Designing a minibinder against a PemK/MazF family toxin

The target is a PemK/MazF family toxin from a type II toxin-antitoxin system of Anaerolineae. Its binding site spans strands, loops and a short helical stretch, where hydrophobic side chains lie among arginines and accessible backbone groups. All structures and binding effects described here are computed, and none is measured.

Target sequence: MGLLKRGWVVLASYPFTDLTAVRRRPALVVPASDRPGDDCILAFITSRTEKVGATDLLLDVADPDFAAMGLRVSSVVRCGKLMTLSHRLLVGRIGYLSDQPMKQVNTRLRVALEL

Starting binder, 76 residues with three helices: MKRRSFSEWLARNPEVGRRFYELLDRNYARLERLHEKYGESDPEKFWRLSDEAAERMAKEMDALVALADELEERAA

In silico complex, binder last:
């Protein structure tokens, strides 16, 4: 499935941290996927900005490109929290990251994977 | 040319900020409705309609930015 593009911000259905409910949350499409089937690899995005670690990327409302991301408030891409989900769990694209934040995502991914 | 922060952009005209969040709410609700109706039963139709919704949202956001620029020009 070639419909998903690297850098898209999508709305995904997946369990809460308490594992008792399903909630829709933003996530970042990370690879240029060429995988067979309908799975995709996503990085978690959270509005909890209290802790921004070495493998995290802050998406700040002060960023001039923030409107294109489809987010409501400053958020964090957790590049160390990757997951594989079926495309059927994606509710659609809400925005995208431009080239500059995607370069920073690349850096954080390398750190998270020790490459 | 200096880039303006998104928070400054929203604050320049409260109507622009309100419309931005209305557009986000409308788009999220539209996507949830499409996913509920077609996500399992007709995935090809779901993704086609979801792509159309994303394009419509992008156009509406561009129009909102243009409106904000026009209002700022009139106030100058």
């Amino acid at each position: 499935m070639g419909l998903l593009k690297r850098g898209w911000v999508v709305l995904a259905s997946y369990p809460f941290t308490d594992l008792t409910a399903v909630r829709r949350r933003p996530a970042l499409v990370v690879p240029a996927s060429d995988r067979p089937g309908d799975d995709c690899i996503l990085a978690f995005i959270t509005s909890r900005t209290e802790k921004v670690g070495a493998t995290d990327l802050l998406l700040d409302v002060a960023d001039p490109d923030f409107a294109a991301m489809g987010l409501r408030v400053s958020s964090v891409v957790r590049c160390g929290k990757l997951m594989t989900l079926s495309h059927r769990l994606l509710v659609g694209r809400i925005g995208y990251l431009s080239d500059q934040p995607m370069k920073q995502v690349n850096t954080r991914l390398r750190v998270a994977l020790e490459l | 040319m200096k880039r303006r922060s998104f928070s400054e952009w929203l604050a320049r005209n409260p109507e622009v900020g309100r419309r931005f969040y209305e557009l986000l709410d409308r788009n999220y609700a539209r996507l949830e409705r499409l996913h509920e109706k077609y996500g399992e039963s007709d995935p090809e139709k779901f993704w086609r309609l979801s792509d159309e919704a994303a394009e419509r949202m992008a156009k509406e956001m561009d129009a909102l930015v243009a409106l904000a620029d026009e209002l700022e020009e009139r106030a100058a």

At the start, the binder's helix 2 makes much of the contact. Its Tyr21, Leu24 and Asp25 gather around target Arg72, Tyr28 lies against target Leu11 and Ile94, and Leu31 and His35 meet target Val91. From helix 3, Phe46 also touches Val91, and Trp47 rests among target leucines.

Round 1. Mutating binder Ser5 to Ala, in the loop before helix 1, leaves predicted binding about the same. Either side chain rests against target Ala62, so the serine hydroxyl seems to add little. The starting design remains the parent sequence, the best so far and the basis for the next mutation.

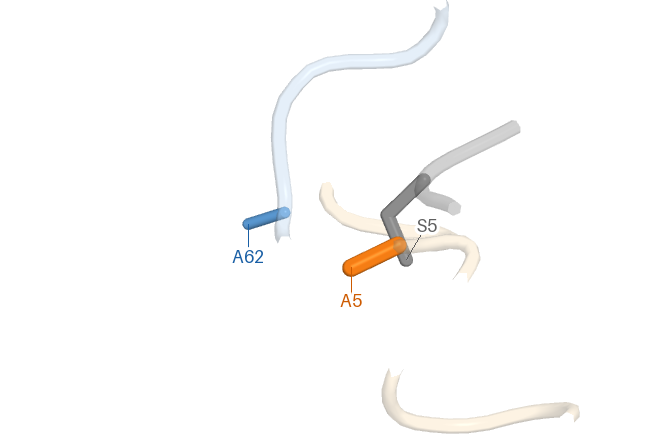
Ser5 to Ala is shown beside target Ala62, with the old side chain in gray, the new one in orange and the target in blue. Throughout, dashed lines are the polar contacts of just the one model drawn; the description keeps to bonds found in a majority of the models.

Round 2. His35 to Tyr, in helix 2, is predicted to weaken binding. The histidine hydrogen-bonds to the backbone of target Arg88 and touches Val91. The larger ring may be harder to accommodate, but the variant cannot be placed reliably on the target, so the cause is uncertain. His35 stays.

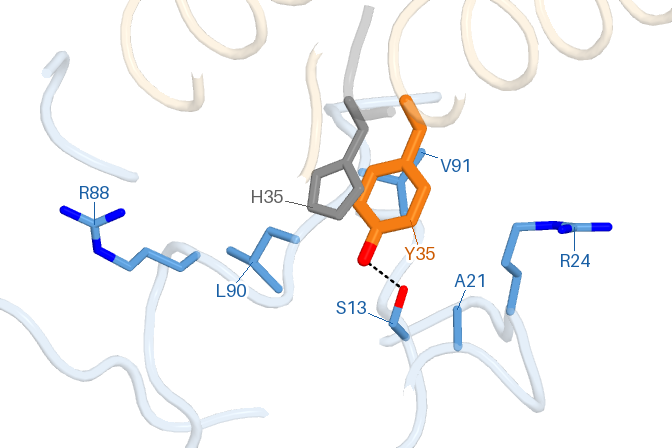
His35 to Tyr is shown with target residues including Arg24, Arg88, Leu90 and Val91.

Round 3. With Trp47 to Leu in helix 3, the design is predicted to bind worse. Tryptophan spreads across target Leu3, Leu4, Leu90 and Gly92, while the leucine variant has no dependable bound model. Leucine is also hydrophobic, but is probably too small to span this patch. The mutation is dropped.

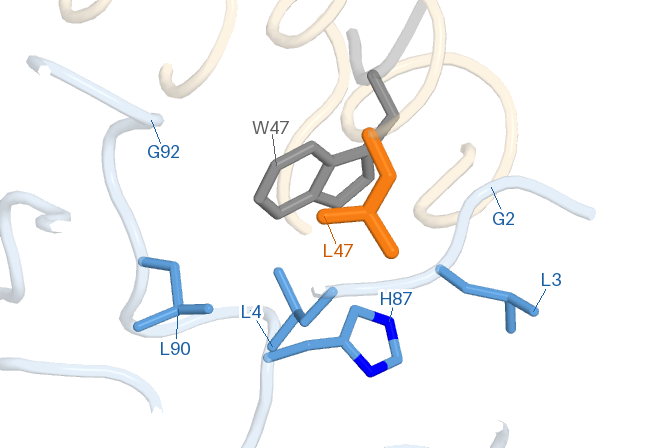
Trp47 to Leu appears near target Leu3, Leu4, His87, Leu90 and Gly92.

Round 4. Asp51 to His, in helix 3, is predicted to strengthen binding. The aspartate makes no lasting contact, whereas histidine hydrogen-bonds to the backbone of target Leu3 and leans against Trp8. A polar ring plausibly suits a spot that offers both a backbone partner and an aromatic surface. This variant becomes the parent sequence.

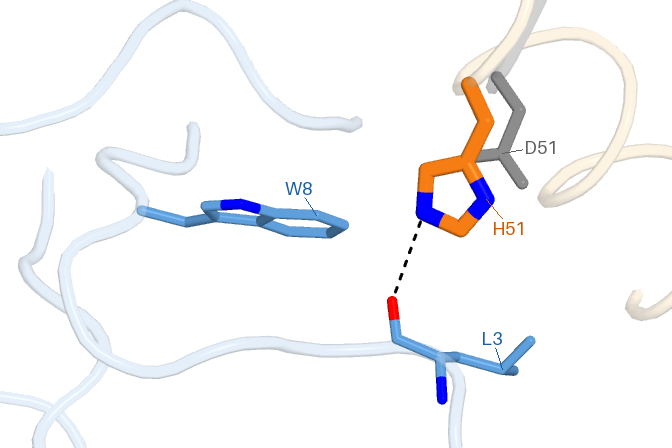
Asp51 to His is drawn with target Leu3 and Trp8.

Round 5. His35 to Tyr, now alongside His51, makes little difference to predicted binding. Tyrosine keeps the hydrogen bond to the target's Arg88 backbone and touches Leu90 as well as Val91, but binder His51 loses contact with target Trp8. Gain and loss may cancel, and the contrast with round 2 suggests that the surrounding sequence matters. The parent sequence keeps His35.

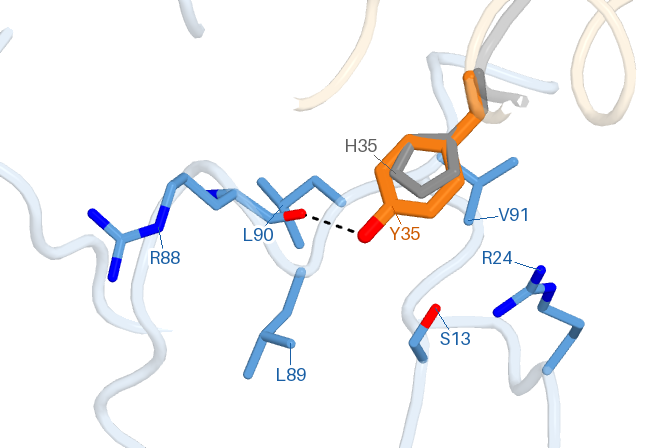
His35 to Tyr is shown near target Arg24, Arg88, Leu89, Leu90 and Val91.

Round 6. Phe46 to Asn, in helix 3, gives weaker predicted binding. The phenyl ring lies against target Val91, and a small polar amide is likely a poor replacement beside that hydrophobic side chain. The variant's own contacts are too uncertain to read, and Phe46 is retained.

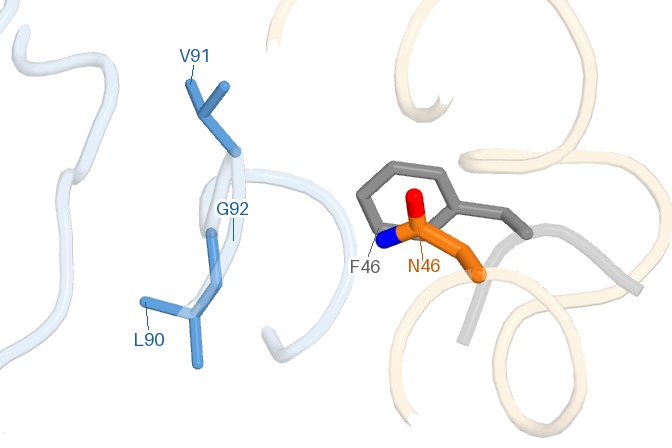
Phe46 to Asn is drawn beside target Leu90, Val91 and Gly92.

Round 7. Trp47 to Ser is predicted to weaken binding greatly. No trustworthy bound arrangement emerges, but serine has almost none of the nonpolar surface with which tryptophan covers target Leu3, Leu4 and Leu90. Leaving those leucines uncovered is the likely cost. The parent sequence is unchanged.

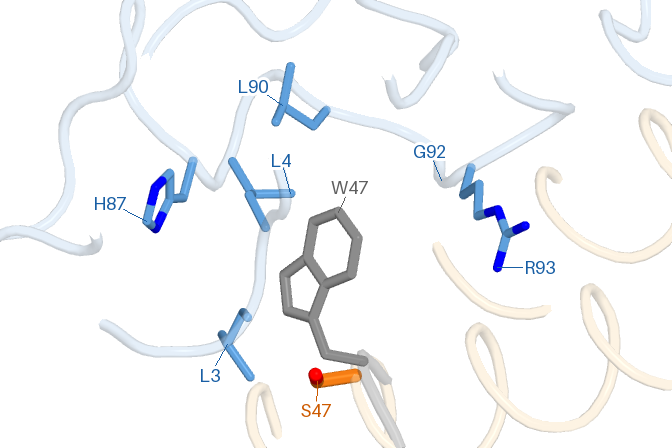
Trp47 to Ser is laid onto the parent's pose, near target Leu3, Leu4, His87 and Leu90.

Round 8. After Phe46 to Asp, predicted binding is far weaker. In the parent's arrangement, a carboxylate would replace the ring beside target Val91, and stripping water from a charge is costly. That explanation is an inference, since the variant's placement is unresolved. The mutation is discarded.

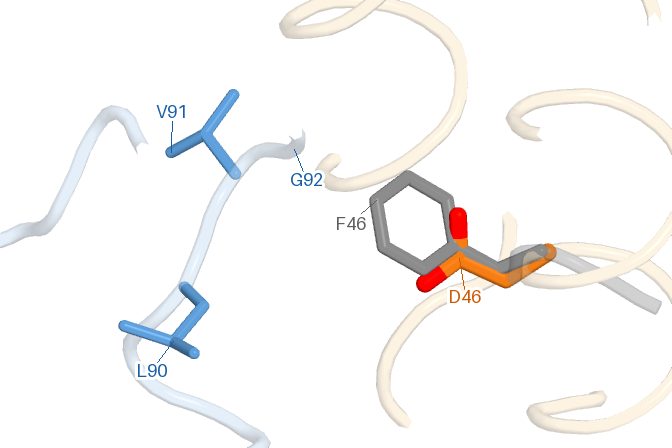
Phe46 to Asp is overlaid on the parent's pose, with target Leu90, Val91 and Gly92.

Round 9. The His51 to Ile variant is predicted to bind far worse. Isoleucine's side chain cannot make the hydrogen bond to the target's Leu3 backbone, and it offers Trp8 no flat ring. There is no reliable model of the new contacts, but hydrophobicity alone appears insufficient here. His51 stays.

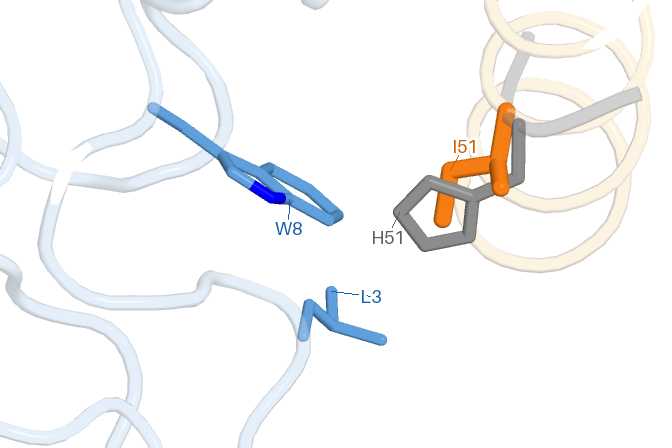
His51 to Ile appears with target Leu3 and Trp8.

Round 10. Ala58 to Asp, in helix 3, is predicted to strengthen binding greatly. Alanine has no persistent partner, while aspartate forms a salt bridge with target Arg93, which also gains a hydrogen bond to the backbone of binder Ala54. In exchange, binder Glu55 loses its salt bridge to Arg93, and Trp47 loses contact with target Gly92. The arginine seems better held in this new arrangement. Asp58 joins His51 in the parent sequence.

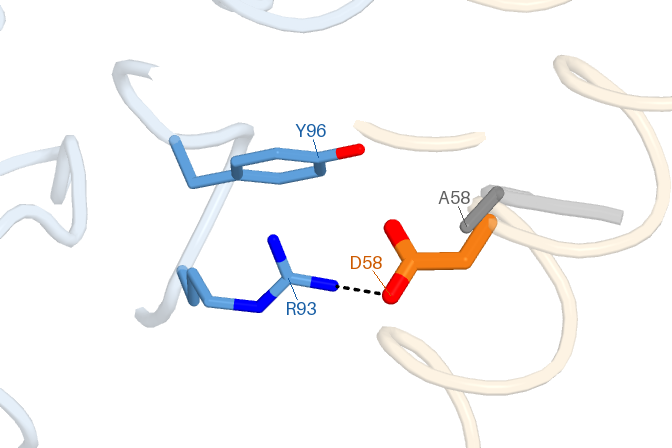
Ala58 to Asp is shown with target Arg93 and Tyr96.

Round 11. Glu40 to Asp, in the loop between helices 2 and 3, leaves predicted binding essentially level. Glutamate only grazes target Arg88, whereas aspartate forms a salt bridge with it. An ion pair from a loop may gain little once flexibility and competition from water are counted. Glu40 is kept.

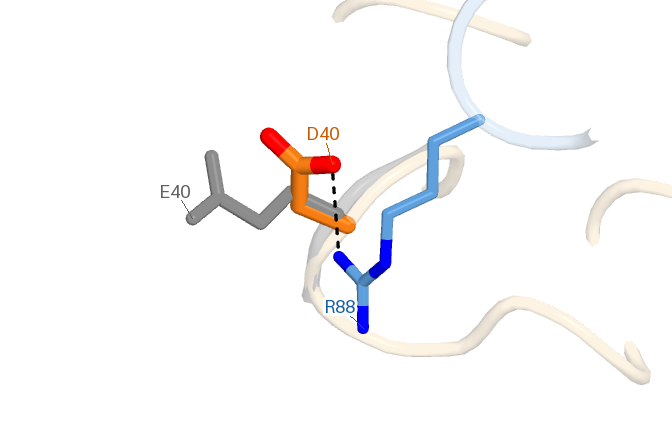
Glu40 to Asp is drawn beside target Arg88.

Round 12. With Phe46 to Val, predicted binding is much weaker. Valine is nonpolar, but may be too short to reach target Val91 as the ring does, and its branched shape is less favorable in a helix. The variant yields no credible complex to distinguish these possibilities. Phe46 stays, having now outperformed polar, charged and smaller hydrophobic replacements.

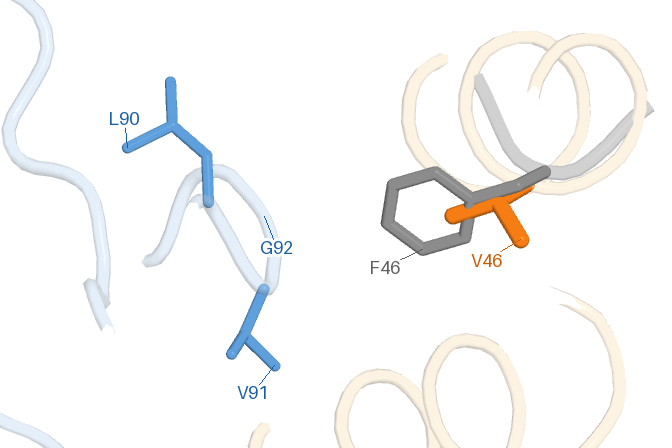
Phe46 to Val is superimposed on the parent's pose, next to target Leu90, Val91 and Gly92.

Round 13. Phe20 to Tyr and Glu32 to Asp in helix 2, together with Met61 to Asn in helix 3, are predicted to weaken binding sharply. Phe20 and Met61 both lie against target Ala67. Tyr20 keeps that contact and adds a hydrogen bond to the Ala67 backbone, while Asn61 trades nonpolar contact for a similar bond. Asp32 forms a salt bridge with target Arg24, which Glu32 simply rests against in this parent. The new polar contacts may not repay the lost packing, but no single mutation can be blamed. None is carried forward.

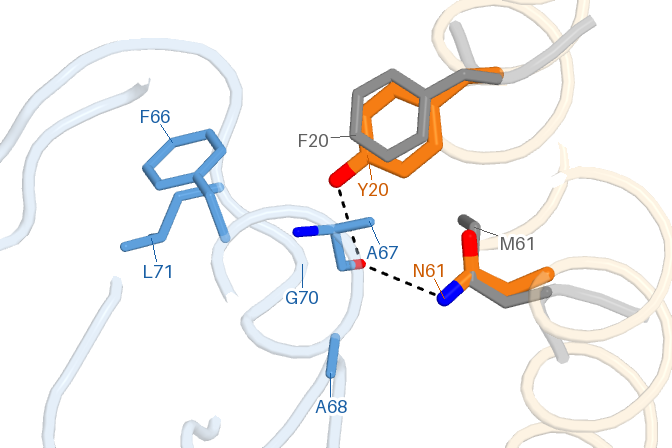
Phe20 to Tyr and Met61 to Asn are shown around target Phe66, Ala67, Ala68, Gly70 and Leu71.

Round 14. Glu72 to Ala, near the end of helix 3, has no appreciable effect on predicted binding. Neither residue stays in contact with the target, which fits a position outside the interface. The parent sequence stands.

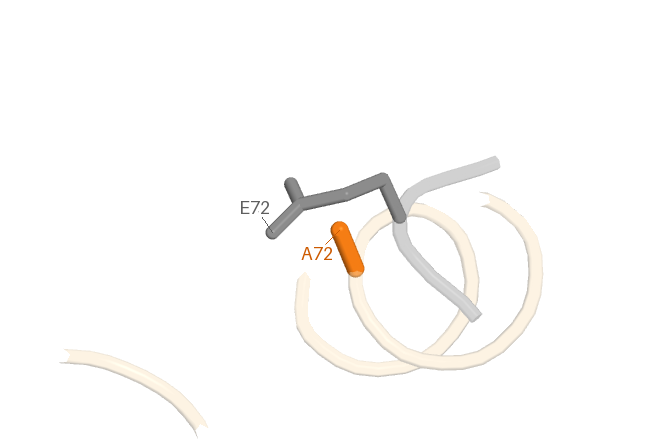
Glu72 to Ala is shown with no target residue close enough to draw.

Round 15. Trp47 to Lys produces a design predicted to bind far worse. In this parent, tryptophan touches target Leu3, Leu4, His87 and Leu90. Lysine holds none of these contacts, and binder His51 also loses its hydrogen bond to the Leu3 backbone. The broad ring may therefore both cover the leucines and help position its neighbor one helical turn away. Trp47 is retained.

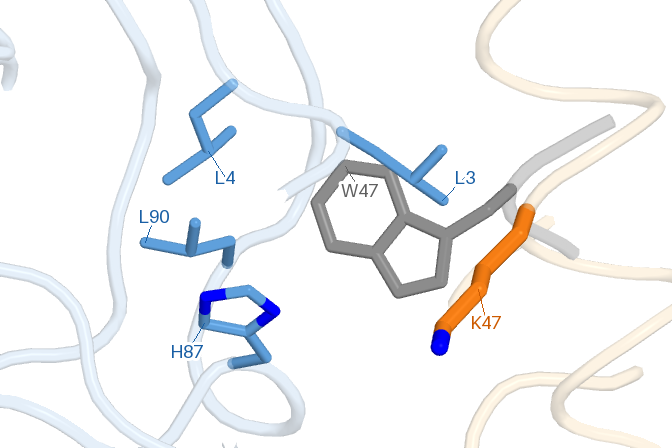
Trp47 to Lys appears with target Leu3, Leu4, His87 and Leu90.

Round 16. Ser5 to Ala, Asn27 to His and Lys59 to Arg are together predicted to strengthen binding. In helix 2, Asn27 only brushes target Arg93 and Ile94, whereas His27 hydrogen-bonds to the Arg93 backbone. Position 5 exchanges contact with target Ala62 for a faint touch on Pro64, and position 59, in helix 3, has no stable partner before or after. The His27 bond is a plausible contributor, but that mutation is not tested alone. All three enter the parent sequence.

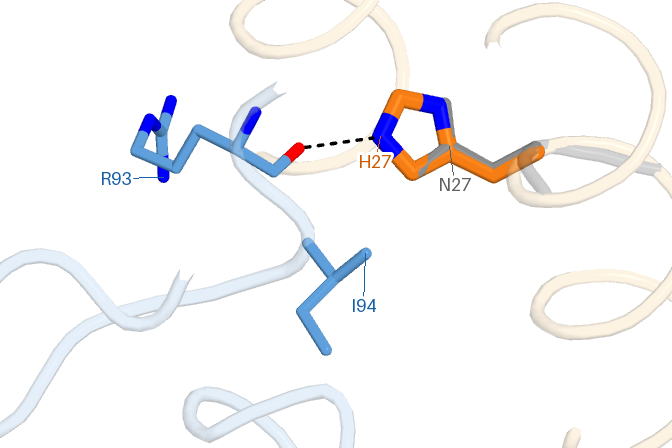
Asn27 to His is drawn with target Arg93 and Ile94.

Round 17. Glu40 to Asp, repeated on the new parent sequence, leaves predicted binding about where it is. Here glutamate has no consistent contact and aspartate only skims target Arg88. The salt bridge of round 11 does not recur, suggesting a loose pairing. The mutation is not kept.

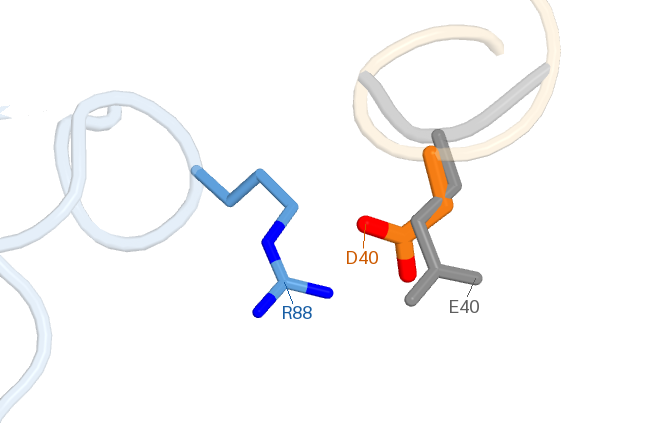
Glu40 to Asp is shown near target Arg88.

Round 18. With Arg3 to Lys in the opening loop, the design is predicted to bind about equally well. Although Arg3 pairs with target Asp65 in the starting design, neither arginine nor lysine now holds a target contact. Arg3 remains.

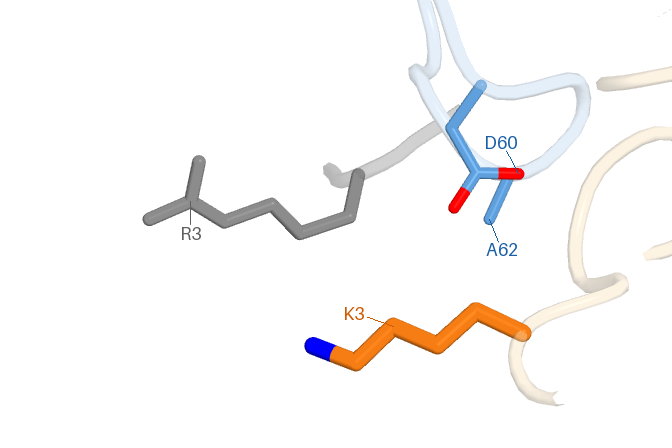
Arg3 to Lys is shown near target Asp60 and Ala62, with the old binder laid onto the new pose.

Round 19. Glu32 to Val leaves predicted binding roughly unchanged. Valine still lies against target Arg24 but cannot make glutamate's salt bridge. Binder Glu36, one turn along helix 2, takes up a bridge to that arginine, which may compensate. The parent sequence keeps Glu32.

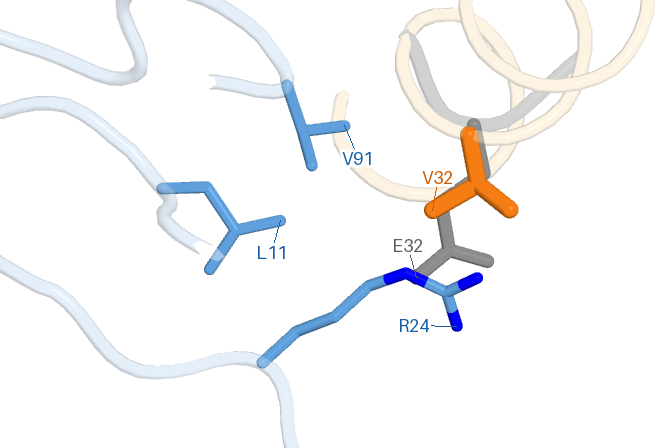
Glu32 to Val is drawn with target Leu11, Arg24 and Val91.

The best design is the parent sequence from round 16, carrying Ser5 to Ala, Asn27 to His, Asp51 to His, Ala58 to Asp and Lys59 to Arg. It is predicted to bind far better than the starting design, and its interface is modelled with confidence.

Final sequence: MKRRAFSEWLARNPEVGRRFYELLDRHYARLERLHEKYGESDPEKFWRLSHEAAERMDREMDALVALADELEERAA

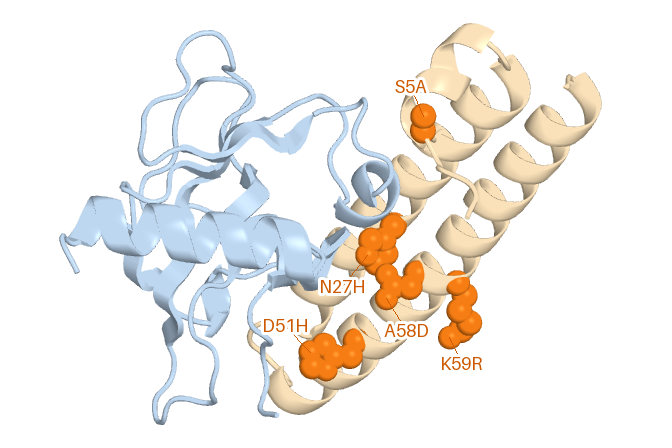
The final complex is shown with the target in pale blue, the binder in pale orange and the side chains that differ from the start as orange spheres.

The predictions favor large aromatic side chains over this target's hydrophobic patch, with binder Phe46 against target Val91 and Trp47 across target Leu3, Leu4 and Leu90. Beside them, position 51 does best with histidine, a polar ring that reaches both the target's Leu3 backbone and Trp8. They also favor surrounding target Arg93, above all with an aspartate at binder position 58, accompanied by hydrogen bonds from the Ala54 backbone and His27, whose separate benefit is unproven.

The rest of the modelled interface includes binder Phe6, Phe20 and Met61 around target Ala67; Tyr21, Leu24 and Asp25 around target Arg72; Tyr28 against target Leu11 and Ile94; and Leu31 and His35 at target Val91. Most of these are not tested individually, and tyrosine at 35 brings no gain. Binder positions 3, 5, 32, 40 and 72 tolerate the single mutations tried.

The predictions argue against smaller or charged replacements at 46 and 47, isoleucine at 51, and the combination of Tyr20, Asp32 and Asn61. An added hydrogen bond or salt bridge does not by itself mean stronger predicted binding. The gains here come when previously idle or marginal positions acquire polar contacts while the hydrophobic contacts stay largely intact.